Student: The target is a Toprim domain-containing protein from Acidobacteriota, with this sequence: MKEKDGCGPGAPLHHVDPSSRSAGTVLVTEGALKAATAQRLLPDRYVVGNSGVATSHREIIETARGKALEIAFDNDSFTNPHVARALAALLRSRSADQRSFAYDHAVTILSWDRSVKGLDEALLSSRKLSSLTVAEWLNDLTTECREQVNRQLSPL

The starting minibinder is: QMPFDDDIEDLLVEAMEEVYPEMVRGGGSRDEIMKQFRSDFSIGPEKLERLFRKALEKMKRRQ

Structure prediction before any mutation:
């Protein structure tokens, strides 16, 4: 039986450093090298990398259960409906998990200078990271993205 | 900032040393893995390739 290619879509969630598993915050970003870089530059998180913004959501939710969750997808989550929908789906799944397992830990979206696409470049060029609440992230979306995302979050 | 300082370059090389063996176990060739690094990472391709070669050399020395 052949395993899935670790380089492409469908790869398992990349867990960077098992010794950081006790951290109170899980940070998710897209891409194994980006995650490994972020773990080294943010050593107080447990950093994981999915292979695409819509992949491995179940594993992310399970990994972050009972912990704070920081989401650091590329900055086009504010303007690209594909990315915005994927982020909203992850947030909805996290909200359901918090209810089912009876915990209430922070969920934030990391943000930085919008001219810089990825977390890797932001960290390597020492850009300031800001933490957005879900409400703040929603307020920063384009009208199109917000309309699509609101359909996914409305069942609350 | 160009060029990166030596500590940042060492950090990137270490991250590549960590990730590359896992991607090989997943069935990736060297060229496929480098292509993925370029796709997922924002730094310039010439610098990324140089750091990748350095990581490969360091991994060879540990065997």

How does it sit?

Tutor: All structures and outcomes here are computed, and none has been tested experimentally. The binder's first helix lays Leu11, Leu12, Ala15, Met16 and Val19 along the target's helical stretch from Ala32 to Leu41, while binder Glu18 forms a salt bridge with target Arg40. From the second helix and following loop, binder Phe37 and Phe41 meet target Leu33, and binder Ser42 hydrogen-bonds to target Asp120.

Student: What does Ile8Arg do, in the first helix?

Tutor: It is predicted to be tolerated, with no real gain. Isoleucine only grazes target Leu124. Arginine lies against target Leu41 and Leu124 and hydrogen-bonds to Ser126 and the Leu123 backbone, but the extra contacts bring no advantage, so it is not kept.

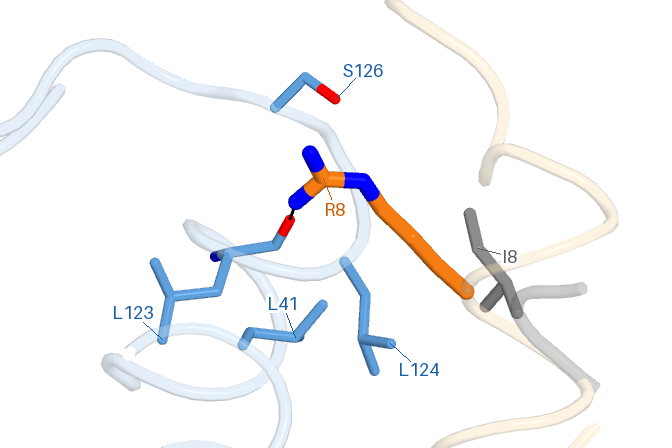
Ile8Arg near target Leu41, Leu123, Leu124 and Ser126, with the old side chain gray, the new one orange and target residues blue. Throughout, dashed lines are the polar contacts of just the one model drawn; the text follows the consensus of the predictions, so the two can differ.

Student: And Met23Leu, further along that helix?

Tutor: Computed binding stays about level. Methionine touches target Cys7, whereas leucine finds no lasting partner, suggesting that this contact matters little. The starting design stands.

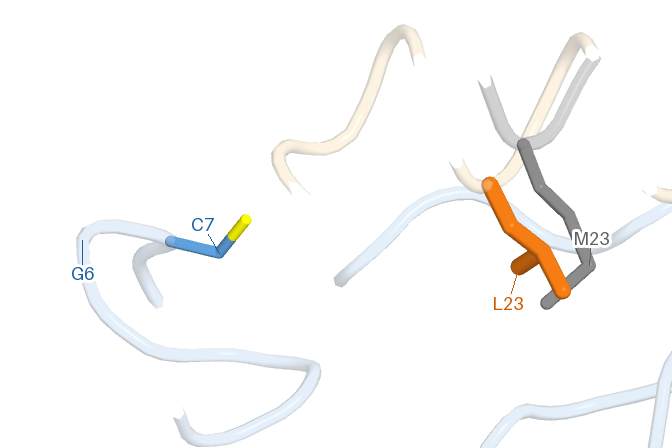
Met23Leu near target Gly6 and Cys7.

Student: How about Ser42Asn, in the loop?

Tutor: Predicted binding is essentially unchanged. Serine hydrogen-bonds to target Asp120 and rests against Glu121, while asparagine merely brushes them. Those bonds seem dispensable here, though serine stays.

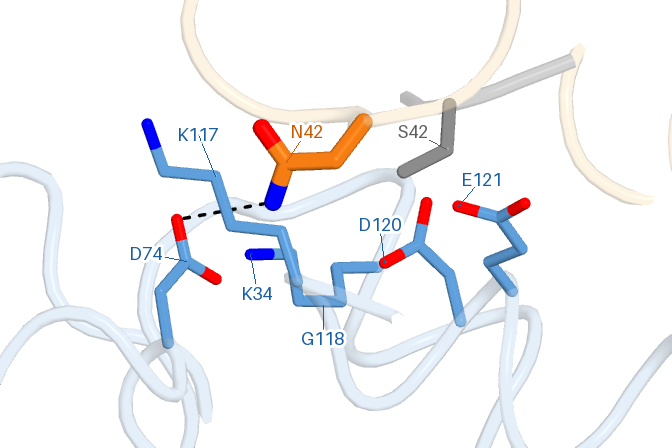
Ser42Asn with target Lys34, Asp120 and Glu121.

Student: What about Leu48Phe, in the third helix?

Tutor: This too is predicted to be tolerated, without benefit. Leucine scarcely reaches target Leu33, and phenylalanine makes no consistent contact, so the position looks peripheral. Leucine remains.

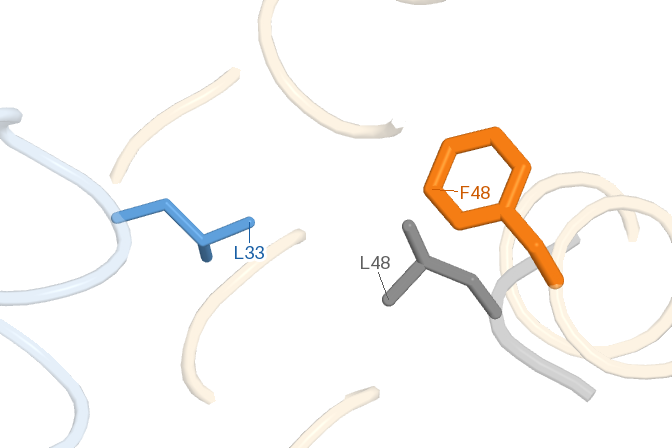
Leu48Phe near target Leu33.

Student: And Ala15Trp, in the first helix?

Tutor: Computed binding goes down sharply. Alanine nestles against target Ala36 and Arg40, and with tryptophan the binder has no reliable placement. The helices probably approach too closely for a large ring.

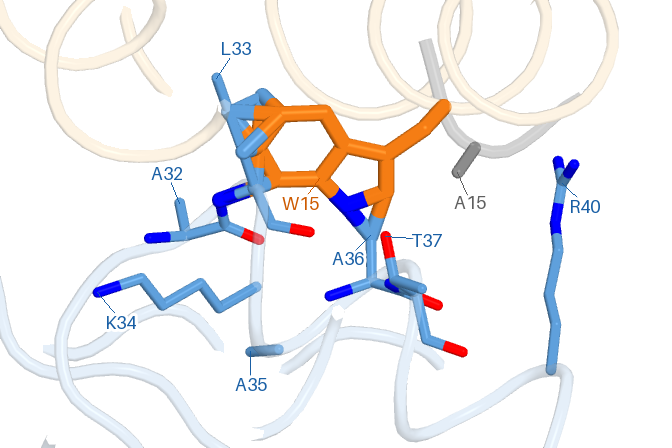
Ala15Trp with target Leu33, Ala36, Thr37 and Arg40.

Student: What happens with Gly26Gln + Asp40Glu?

Tutor: Predicted binding is stronger, making this mutant the best design so far. In the first helix, glycine skims target Asp5 and Gly6, whereas glutamine settles against Pro12. In the second, aspartate hardly touches the target, but glutamate meets target Gly31 and hydrogen-bonds to the backbone of Ala32, Leu33 and Lys34. Its extra carbon plausibly brings the carboxylate within reach of the amides at that helix's start, although neither replacement is tested alone.

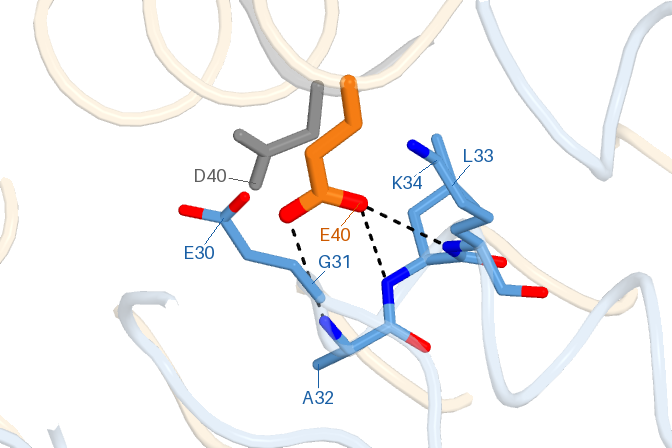
Asp40Glu with target Gly31, Ala32, Leu33 and Lys34.

Student: And Gly28Asn + Phe37Met?

Tutor: The pair is predicted to be damaging and is dropped. Binder Gly28, in a loop, has no regular target contact, while binder Phe37 leans on target Leu33. The mutant's position is uncertain. Losing either the flexible glycine or the aromatic ring could be responsible.

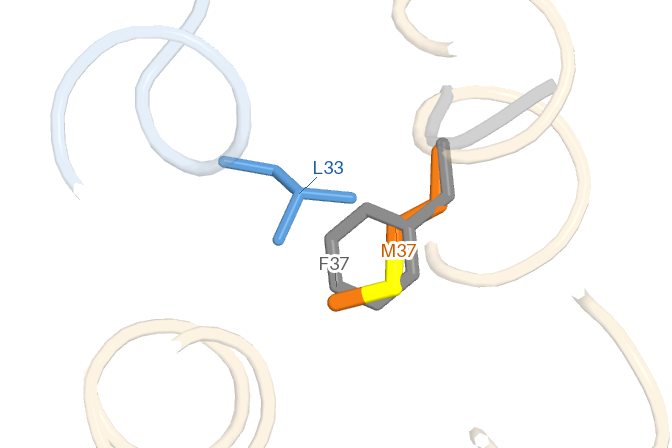
Phe37Met beside target Leu33.

Student: What does Phe41Tyr do?

Tutor: Predicted binding is weaker. This loop phenylalanine sits among target Leu33, Lys34, Thr37 and Asp120, and tyrosine leaves no dependable bound arrangement. Its hydroxyl may lack room or a partner.

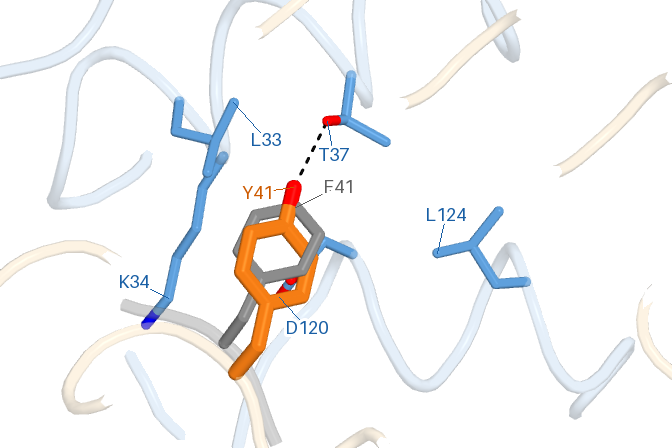
Phe41Tyr among target Leu33, Lys34, Thr37, Asp120 and Leu124.

Student: How does Met16Ile fare, in the first helix?

Tutor: Computed binding goes up, and isoleucine joins the best design so far. Both side chains touch target Leu33, so the contacts don't explain the gain. A less flexible hydrophobic group may fit more snugly.

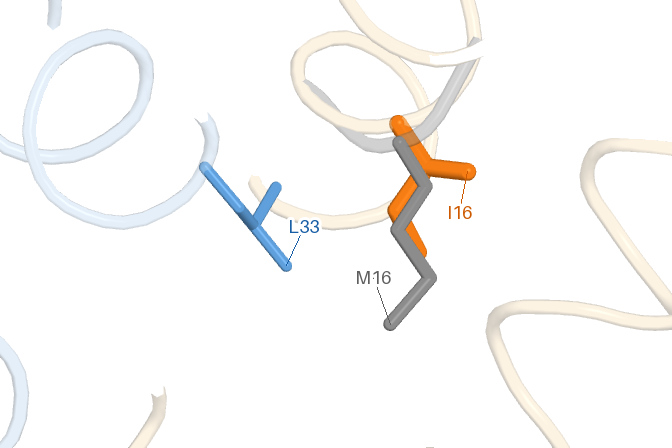
Met16Ile beside target Leu33.

Student: And Ala15Ser?

Tutor: It is predicted to be damaging. Serine trades alanine's close fit against target Ala36 and Arg40 for a hydrogen bond to Arg40, and binder Glu14 gains a salt bridge to that arginine. Taken with tryptophan, this suggests the spot wants something both small and nonpolar. Alanine stays.

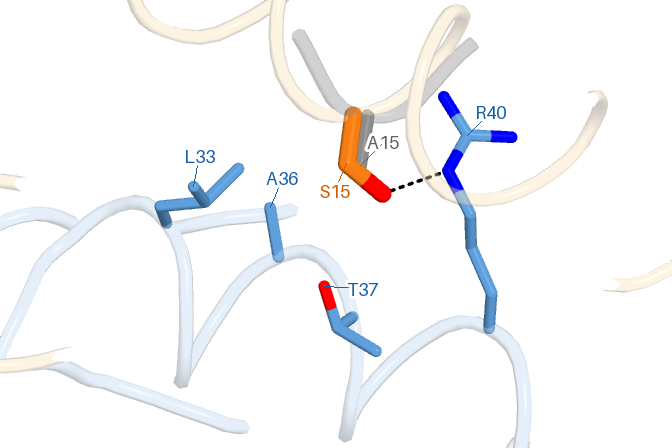
Ala15Ser with target Ala36, Thr37 and Arg40.

Student: What does Ile8Arg do in the current design?

Tutor: Predicted binding is now much weaker, so it is discarded. Isoleucine here rests on target Leu124. Arginine keeps that contact and again bonds to target Leu123 and Ser126, but binder Leu11 and Leu12 lose target Thr37, and Leu12 also loses Leu124. In this background, arginine may shift the helix off its hydrophobic support.

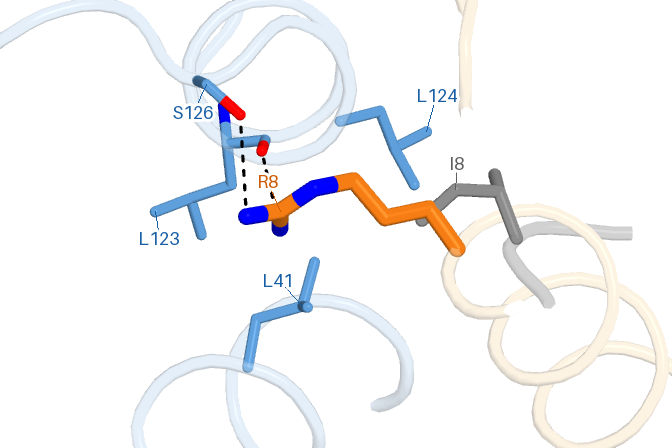
Ile8Arg near target Leu41, Leu123, Leu124 and Ser126.

Student: What about Val19Ile, in the first helix?

Tutor: Computed binding drops steeply. Valine fits against target Ala32, while the isoleucine mutant has no trustworthy placement. Even one extra carbon may crowd this site, so valine remains.

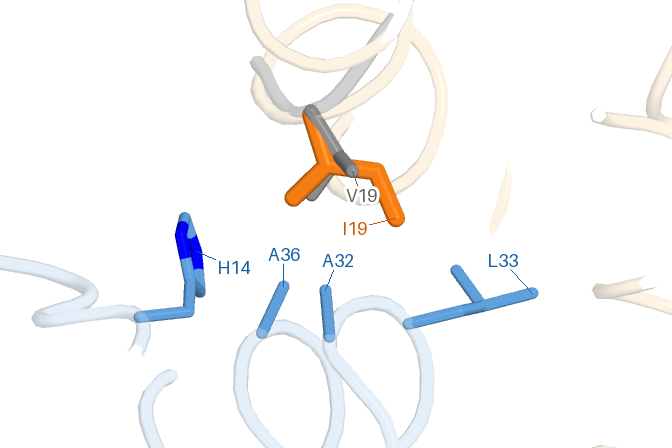
Val19Ile with target His14, Ala32, Leu33 and Ala36.

Student: And Ala15Ser + Ser42Thr?

Tutor: Together they are predicted to be severely damaging. Binder Ser15 keeps target Ala36 but loses Arg40, and binder Thr42 hydrogen-bonds to target Glu121 instead of Asp120. Binder Leu12 also leaves target Thr37. Ala15Ser already hurts alone; threonine may add to the harm, but is never tested separately. Neither is kept.

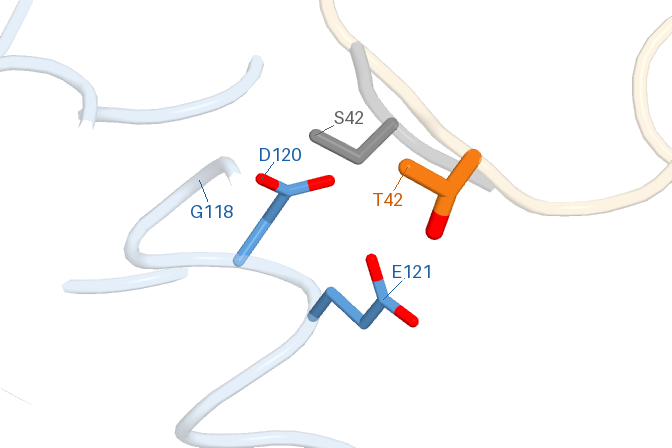
Ser42Thr with target Gly118, Asp120 and Glu121.

Student: How about Phe41Leu?

Tutor: This replacement is predicted to be advantageous and is carried forward. Leucine retains target Leu33 and Asp120 but gives up Lys34 and Thr37 in this model. Meanwhile, binder Glu40 gains contact with target Leu33 while losing a backbone hydrogen bond to Lys34, and binder Glu14 pairs with target Arg40. Given the tyrosine result, a smaller nonpolar side chain may suit this recess.

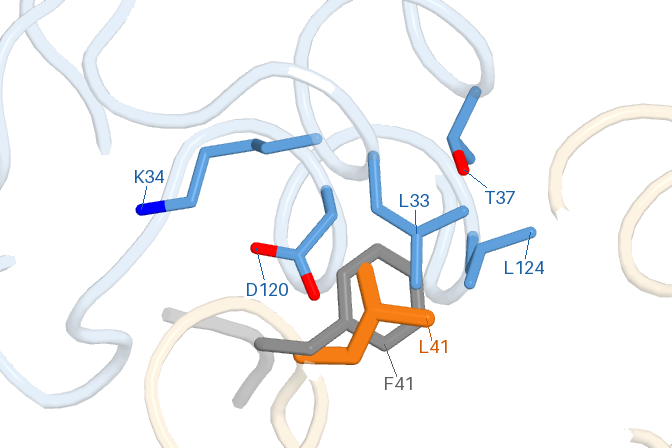
Phe41Leu among target Leu33, Lys34, Thr37, Asp120 and Leu124.

Student: And Met23Leu on this background?

Tutor: This time predicted binding is stronger, giving a new best design so far. As before, methionine's contact with target Cys7 disappears and nothing steady replaces it, so the contacts leave the gain unexplained.

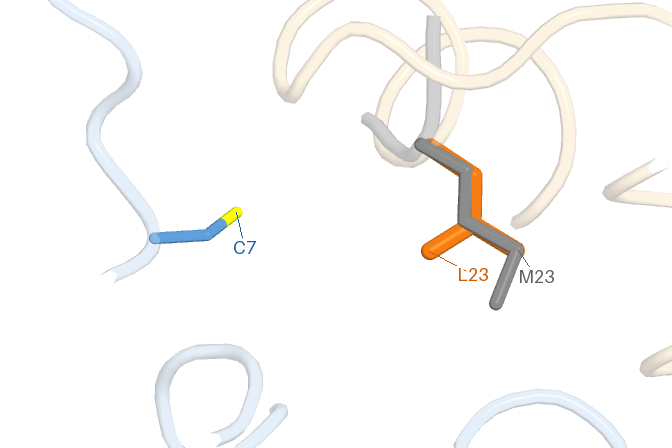
Met23Leu near target Cys7.

Student: What comes of Glu9His + Leu11Ala, both in the first helix?

Tutor: Computed binding goes down a long way. Histidine reaches target Leu124, where glutamate has no stable contact. Alanine keeps target Arg40 and Leu41 but loses leucine's hold on Thr37, and binder Ala15 slips from target Arg40 toward Thr37. Lost hydrophobic bulk is a plausible cause, though the two replacements cannot be separated.

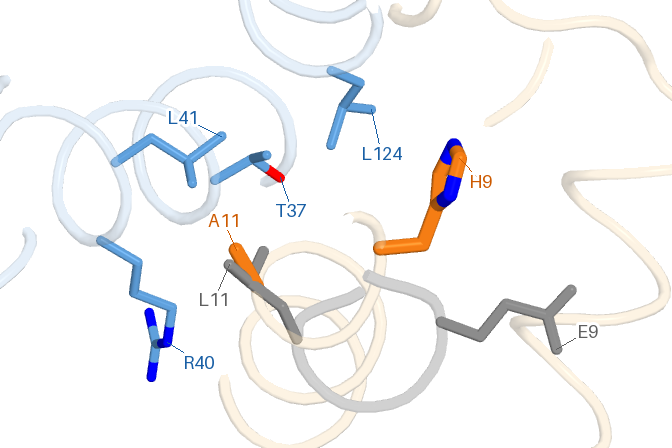
Glu9His + Leu11Ala with target Thr37, Arg40, Leu41 and Leu124.

Student: Which design is best overall?

Tutor: The one carrying Met16Ile + Met23Leu + Gly26Gln + Asp40Glu + Phe41Leu. Its modelled interface is confident, and predicted binding is far stronger than at the start. Its sequence is: QMPFDDDIEDLLVEAIEEVYPELVRQGGSRDEIMKQFRSELSIGPEKLERLFRKALEKMKRRQ

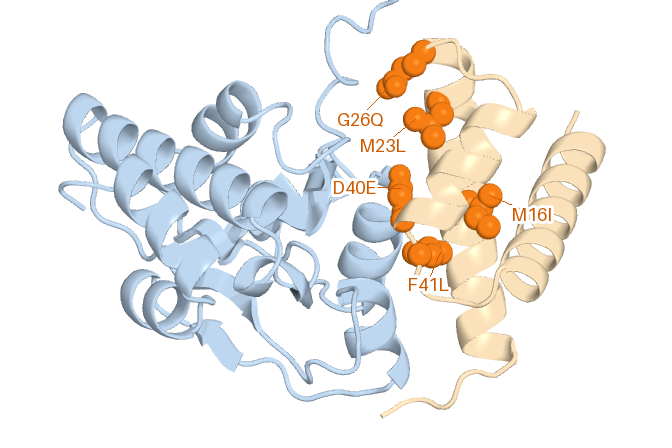
The final complex, with the target pale blue, the binder pale orange and side chains that differ from the start as orange spheres.

Student: So what does this target want from a binder?

Tutor: The predictions favor a close hydrophobic fit. Binder Ile16, Val19, Phe37 and Leu41 gather around target Leu33, while binder Leu11 and Leu12 cover target Thr37, with Leu11 reaching target Leu41 and Leu12 reaching Leu124. Binder position 15 does best with alanine, 19 with valine, and 41 with leucine rather than an aromatic ring.

The favored design also has binder Glu18 paired with target Arg40, and binder Glu40 bonded to the target backbone from Ala32 to Lys34, a change that arrives together with Gln26. Binder Leu23 helps only in the later background.

The predictions argue against extra bulk at binder positions 15 and 19, hydroxyl groups at 15 and 41, and arginine at 8 in the improved design. New hydrogen bonds appear to offer little when they come at the cost of nonpolar packing.